User: Which surface of the bacterial ribosome maturation factor RimP does this minibinder cover?

Target: MDRGQLREELTRRLQALLGEEMFDLWDLDLASQSGRTVVRISLDRPTGVTIADCAYWNKKIGRYLEAENVVPGSYVLEVGSPGIERSLSRPEHFARFVGRSVEVRLHDLHLGRRTYRGELRQAGEGTILLEDPIAGVVSLPYSAIKHSHIVADPWEGLRAKERRPKG

Starting binder: QDEMEIVLFGEDPEGEAVIDTLREALEEDPELAEAIEEIIEELAKTAIIDEVMLVLAEELAKQGYDKLGEQLEEIVRKGKYVFFLRQPR

A model of the two together, with the target as the first chain:
Amino acid sequence: MDRGQLREELTRRLQALLGEEMFDLWDLDLASQSGRTVVRISLDRPTGVTIADCAYWNKKIGRYLEAENVVPGSYVLEVGSPGIERSLSRPEHFARFVGRSVEVRLHDLHLGRRTYRGELRQAGEGTILLEDPIAGVVSLPYSAIKHSHIVADPWEGLRAKERRPKG
Amino acid sequence: QDEMEIVLFGEDPEGEAVIDTLREALEEDPELAEAIEEIIEELAKTAIIDEVMLVLAEELAKQGYDKLGEQLEEIVRKGKYVFFLRQPR
Repeated sequence: MDRGQLREELTRRLQALLGEEMFDLWDLDLASQSGRTVVRISLDRPTGVTIADCAYWNKKIGRYLEAENVVPGSYVLEVGSPGIERSLSRPEHFARFVGRSVEVRLHDLHLGRRTYRGELRQAGEGTILLEDPIAGVVSLPYSAIKHSHIVADPWEGLRAKERRPKG
Repeated sequence: QDEMEIVLFGEDPEGEAVIDTLREALEEDPELAEAIEEIIEELAKTAIIDEVMLVLAEELAKQGYDKLGEQLEEIVRKGKYVFFLRQPR
């Protein structure tokens, strides 16, 4: 079984396992470092991920992989949070994040650029409207988008807490 | 049995430079390393990882690492880091 097939099998199994407790598998990656397999898993949930969550899932996923003997030989298991940037690939993903900052990378040049970044103004059935600081409002069909992700501000929640101290 | 290691790395060269500097400081300053570990233990169940990282940046400033603290805060705000718990199997 090659690494692509192993990744697909692990993804399917771990999505099911995580979903039982309302966590999402954001990403799974298999790499080789110094002849050892590294299994890297990014978790997600709407309320965010704590260090304790990562520890819990490291133990539970580790026991699961050992019991199922899925990864041959010794390996390193890494469980963490996704980066702040979350990939958007479907119209419903974009619709959910209207009003948020996104970065969109295109397959080909559009108005001389392959990358646009700014506020997602609208998400229609065939296109999005993105307000880029330089180009203004740009209409992009989903078919032109190679990759898109959220450009998050991790301080928004923390700034609200810091601006309203309990006294 | 359960020696999980915290793994931090940068998403880009700026993030990598800051994380490398943090790693070196923790290796050279046991009191800083102990303070950081204590914060992580205290917040592990109650704060999301980004929040923990911001508290660490604040602690760096308190321990005399003002520039590193500002740099860490900036890369957390820009999302230029990744956090994992690693365990060999």

Model: It covers the target's strand around L77 to G80, the neighbouring helix from I51 to E66, nearby loops, and a patch around W155. The binder's last strand pairs with that target strand, while its helices and loops rest alongside. All structures and effects on binding here are computed, not measured.

User: Starting from that baseline, are the binder mutations F9N, V52I, V76A and Q87E a good or bad idea?

Model: Bad idea; predicted binding drops sharply, with no reliable pose. In the baseline, F9 lies against target R40, V52 meets target I51, V76 grazes target I84, and Q87 pairs with target L77 through its backbone. Losing an aromatic ring or adding negative charge near target E78 could hurt, but these effects can't be separated.

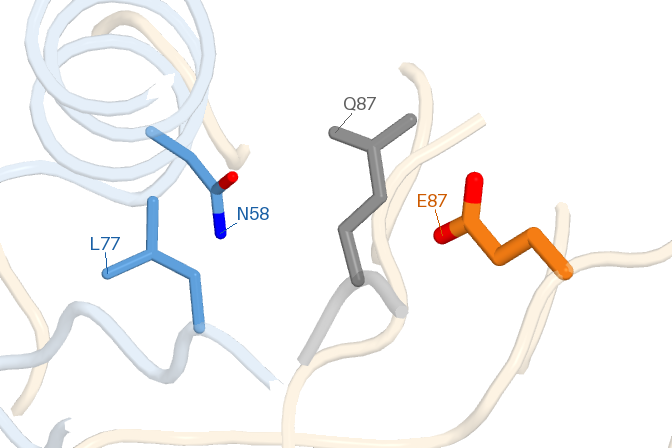
Q87E near target N58 and L77, with the variant laid onto the earlier pose; old side chains are gray, new ones orange and target residues blue. These views use one predicted model apiece and draw its polar contacts as dashes; the text follows the consensus of the predictions, so the two can differ.

User: Do M4T, I49M, E51K and V52L leave binding unchanged?

Model: No, predicted binding falls steeply, and no dependable pose emerges. Binder M4 normally rests on the target helix, I49 and V52 on target I51, and E51 on target L158. Reshaping so many nonpolar contacts while reversing a charge may spoil the fit.

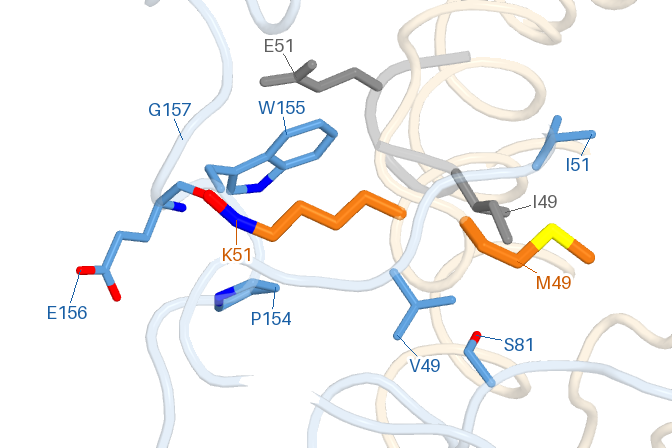
I49M and E51K with target V49, I51, S81 and P154 to G157.

User: Classify the effect of I49V, L85M and R89Y as increased, decreased or unchanged binding.

Model: Decreased, in the prediction. Binder V49 keeps its backbone bond to target V49 and reaches target S81, while M85 reproduces leucine's contacts. Y89 gives up arginine's salt bridge to target E66 but lies against E66 and L77. New backbone bonds also form with target G83 and E85, so the contacts don't readily explain the decline.

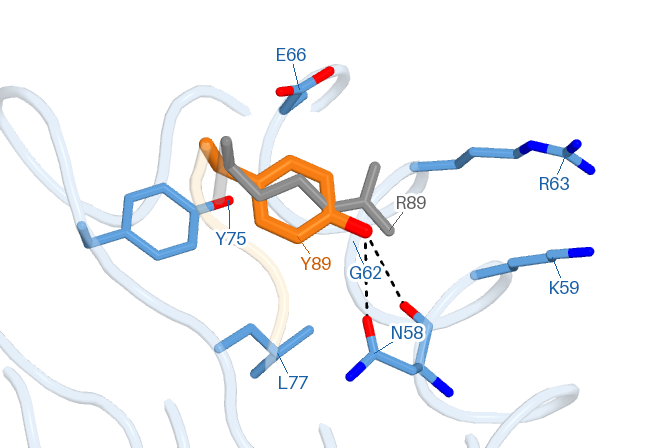
R89Y among target N58, G62, E66, Y75 and L77.

User: Does the I40S, F84Y, L85F variant represent an improvement?

Model: No, a large predicted regression, without a credible pose. Binder I40 only brushes target I51, but F84 and L85 sit in the paired strand, facing target R40 and C54 respectively. A ring at 85 may crowd the target helix, while serine at 40 could weaken the binder's own helix.

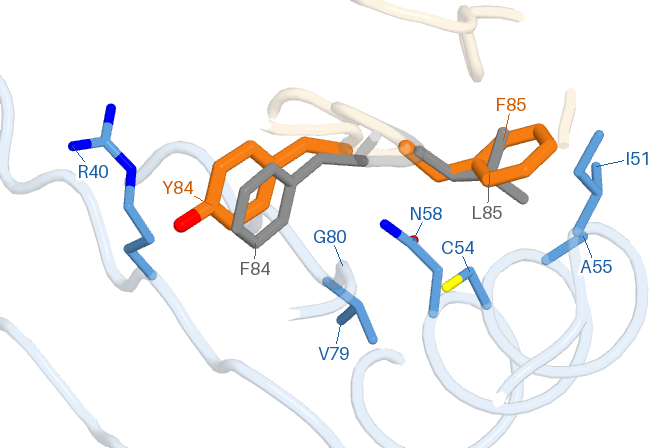
L85F and F84Y with target R40, C54, A55, N58, V79 and G80.

User: Would D2A, L85M and R86E bind better or worse than the baseline?

Model: Much worse, as modelled. The pose shifts, and binder positions 2, 4 and 85 lose their hold on the target helix. R86's salt bridge to target E78 also disappears. Repulsion between glutamates is a plausible cause, particularly as M85 keeps its contacts in step 3.

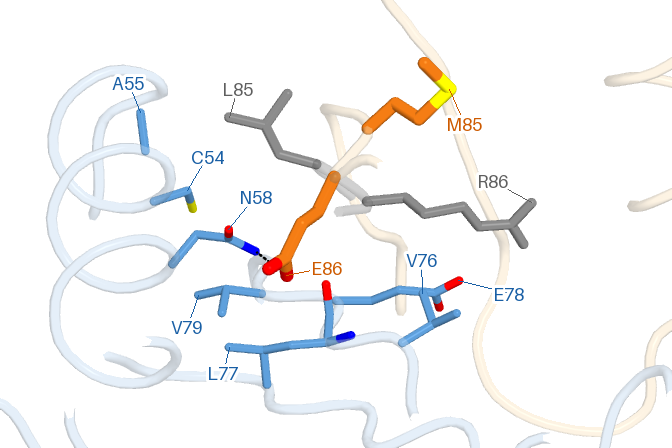
L85M and R86E with target C54, A55, N58 and V76 to V79.

User: What about E11K, I49V, L85M and R89Y: good idea or bad?

Model: Good idea; predicted affinity rises, and this becomes the baseline. Binder V49, M85 and Y89 sit much as in step 3, and F83 now touches target C54. E11K is the only sequence difference from that step, so it tips the balance in this combination. The loop lysine merely grazes target P82, which hardly explains the gain. Its positive charge may suit this acidic binder or the nearby target surface.

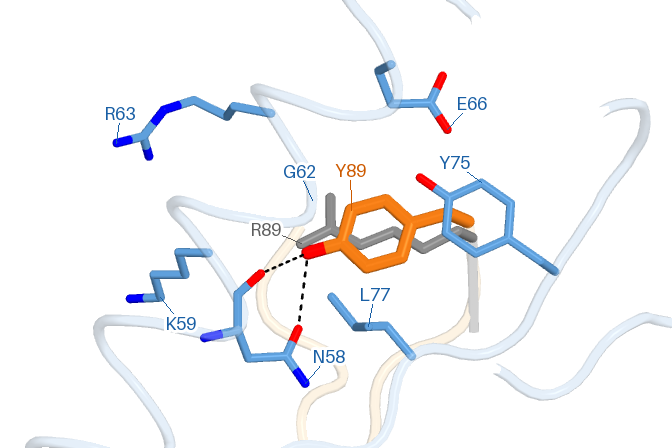
R89Y beside target N58, G62, E66, Y75 and L77.

User: Do K45G, I48T, E51Q and Q87M leave binding unchanged?

Model: Yes, essentially unchanged in the prediction, so the baseline stays. The smaller binder residues at 45 and 48 loosen contact with target A52 and V49, while Q51 gains hydrogen bonds to the backbone of target P154 and E156. Losses and gains may cancel. M87 preserves the pairing with target L77, which uses only backbone atoms.

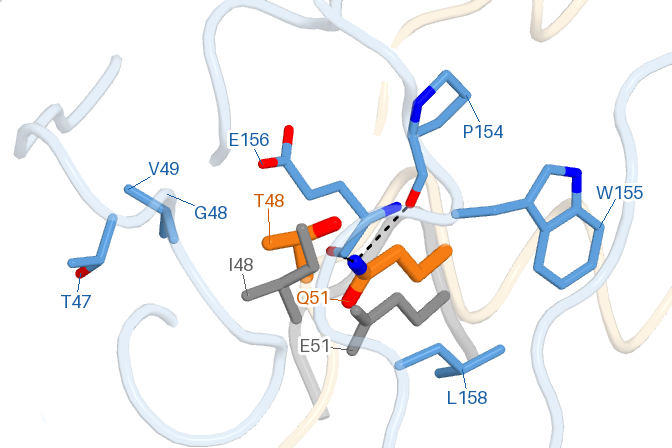
E51Q and I48T with target T47 to V49, P154 to E156, and L158.

User: How would you classify D2G, A47S and Y89D?

Model: Predicted binding is decreased. Binder positions 2 and 47 have only faint contacts to begin with. D89 finds a salt bridge with target R36 but abandons tyrosine's contacts with N58, G62, E66, Y75 and L77, and binder Q87 unpairs from L77. A short acid probably can't hold the strand's end down near target E66.

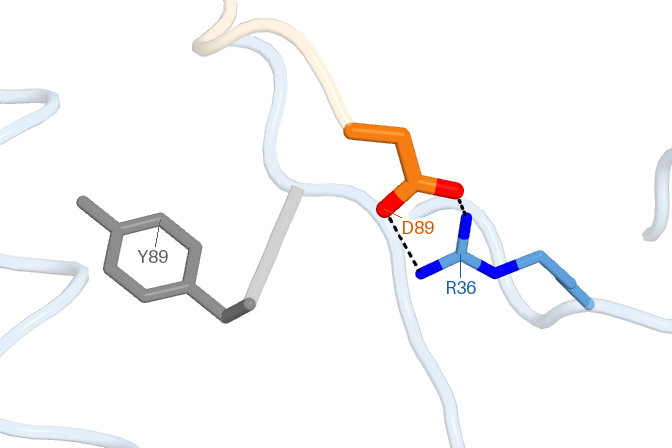
Y89D and target R36, with the old binder laid onto the new pose.

User: Is the I48Y, V49T, R77M, M85W variant an improvement?

Model: No, a severe predicted regression, with no trustworthy placement. Binder I48 and V49 normally cover target G48 to I51, and R77 leans on target W155. Threonine brings polarity to a nonpolar contact, and tryptophan may be too bulky against target C54 and A55. That echoes L85F, though neither ring is tested alone.

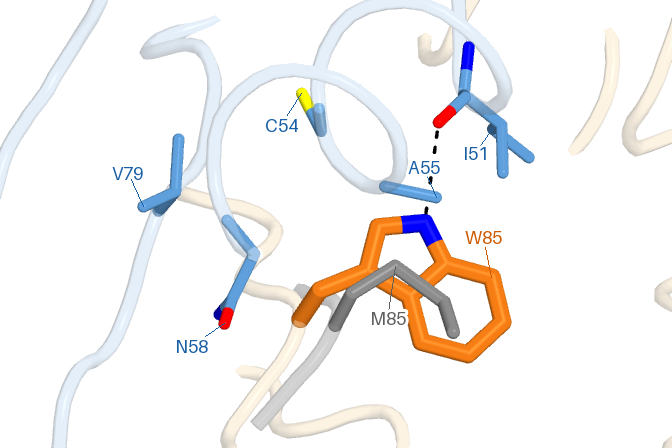
M85W with target I51, C54, A55, N58 and V79.

User: Would D50I, E51N, F84K and Y89W bind better or worse?

Model: Far worse by prediction, and the pose is uncertain. Binder D50 ordinarily touches target I84, while E51 makes little contact. Lysine at 84 would put a positive charge near target R40, and tryptophan may not fit tyrosine's place beside target N58. Either is a possible cause.

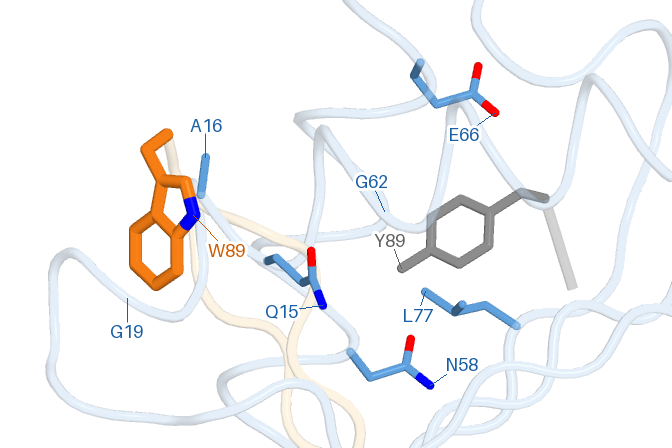
Y89W with target Q15, A16, G19, N58, G62, E66 and L77, with the variant laid onto the earlier pose.

User: Are F9K, V49I, Q87M and Y89R a good or bad idea?

Model: Neither, really. Predicted binding holds steady, and the baseline stands. Binder K9 brings a like charge near target R40, while R89 recovers the salt bridge to target E66 but loses its bonds to N58. I49 and M87 keep their backbone bonds. Position 89 seems able to use either a ring or a long cation.

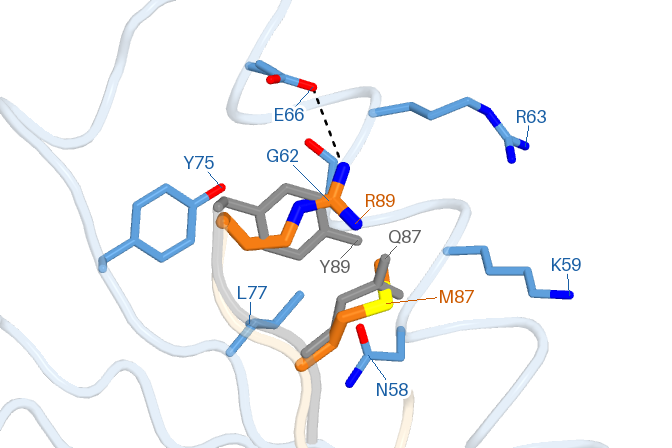
Y89R and Q87M with target N58, G62, E66, Y75 and L77.

User: Do L43V, A44E and M85L leave binding unchanged?

Model: No, computed binding goes down a long way. Binder position 43 makes no lasting target contact, and L85 keeps methionine's contacts. E44, however, loses alanine's backbone hydrogen bonds to target T50 and I51. The larger, charged side chain probably prevents close approach, though valine could also unsettle the binder helix.

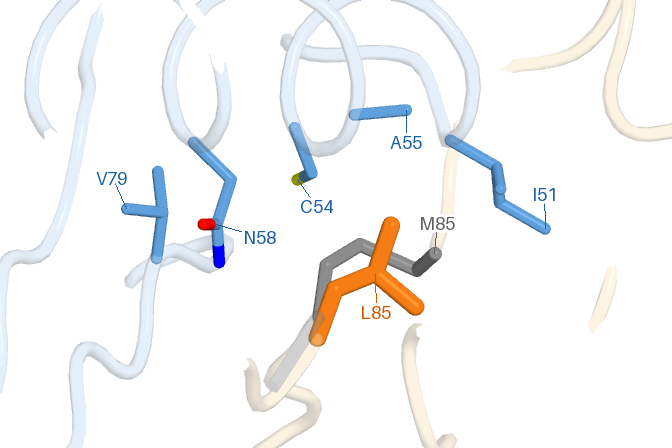
M85L with target I51, C54, A55, N58 and V79.

User: Classify D50E, F84V and Y89R.

Model: About unchanged in the model, so none is carried forward. Binder V84 retains contact with target E78 and V79 but loses R40 and G80. The longer E50 hydrogen-bonds to target S81 and the backbone of G83 and I84, and R89 again pairs with target E66. These gains may offset the missing ring.

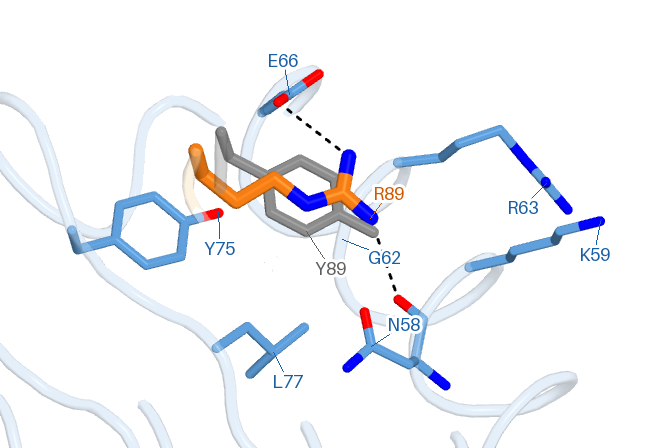
Y89R with target N58, G62, E66, Y75 and L77.

User: Does the A47G, I48E, D50E, E51D variant improve binding?

Model: No, a predicted regression, despite a hydrogen bond from binder E50 to target S81 and a salt bridge from D51 to target K161. E48 loses contact with target V49, but so does T48 in step 7 without a net penalty. The added charge, or glycine's flexibility at 47, may be the difference.

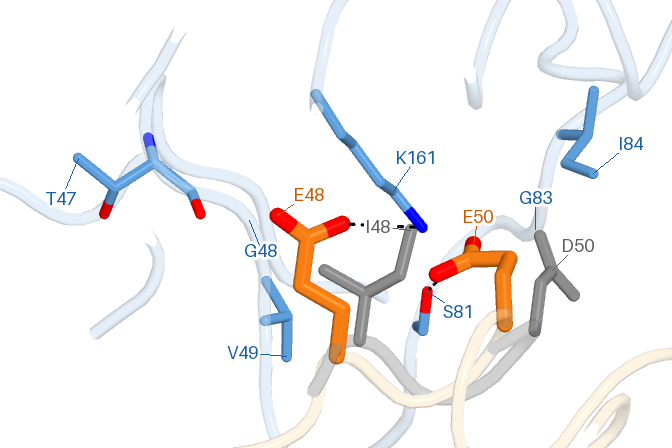
I48E and D50E with target T47 to V49, S81, G83, I84 and K161.

User: Would F9Y, K62R and K78E bind better or worse than the baseline?

Model: Better, as predicted, and all three are kept. Binder Y9 still lies against target R40, and now touches E78 and hydrogen-bonds to both. Binder R62 and E78 make no persistent target contact. The added hydroxyl is therefore the likeliest explanation, although indirect effects of the other mutations remain possible.

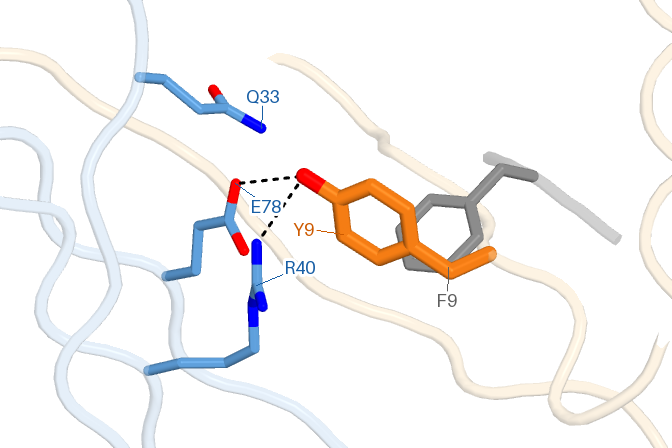
F9Y with target Q33, R40 and E78.

User: Which design comes out best overall?

Model: The one from step 15, with a confidently modelled interface and better predicted binding than the start. It carries F9Y, E11K, I49V, K62R, K78E, L85M and R89Y.

Final binder: QDEMEIVLYGKDPEGEAVIDTLREALEEDPELAEAIEEIIEELAKTAIVDEVMLVLAEELARQGYDKLGEQLEEIVREGKYVFFMRQPY

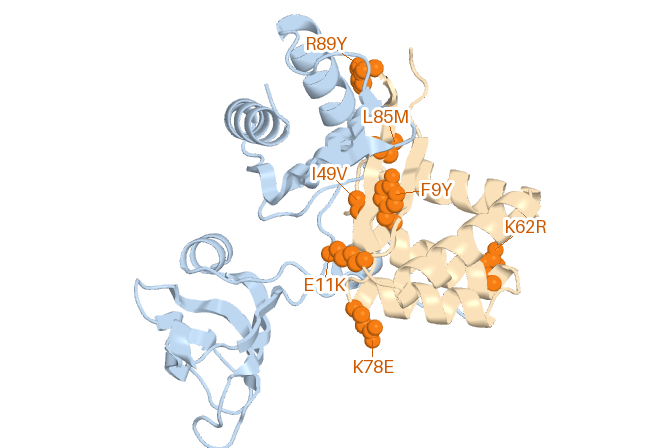
The final complex, with the target pale blue, the binder pale orange and side chains that differ from the start as orange spheres.

User: So what does this target want from a binder?

Model: The predictions favor a strand, binder residues 83 to 89, whose backbone pairs with target Y75 to S81. Along it, they favor phenylalanine at 83 against target I51 and C54, a nonpolar residue at 84, methionine or leucine at 85, arginine at 86 for target E78, and tyrosine or arginine at 89 near target E66.

Elsewhere on the binder, they favor a small residue at 44 and valine or isoleucine at 49, both backbone-bonded to the stretch around target I51. Tyrosine at 9 suits target R40 and E78, and lysine at 11 reaches target P82's backbone in the final model. Binder M4 covers the target helix, while L54 and V55 cover target W155.

The predictions lean against acids at binder positions 44, 48, 86 and 89, lysine at 84 and aromatic bulk at 85. Those cautions are inferences from combined mutations, and extra polar contacts alone do not guarantee better predicted binding.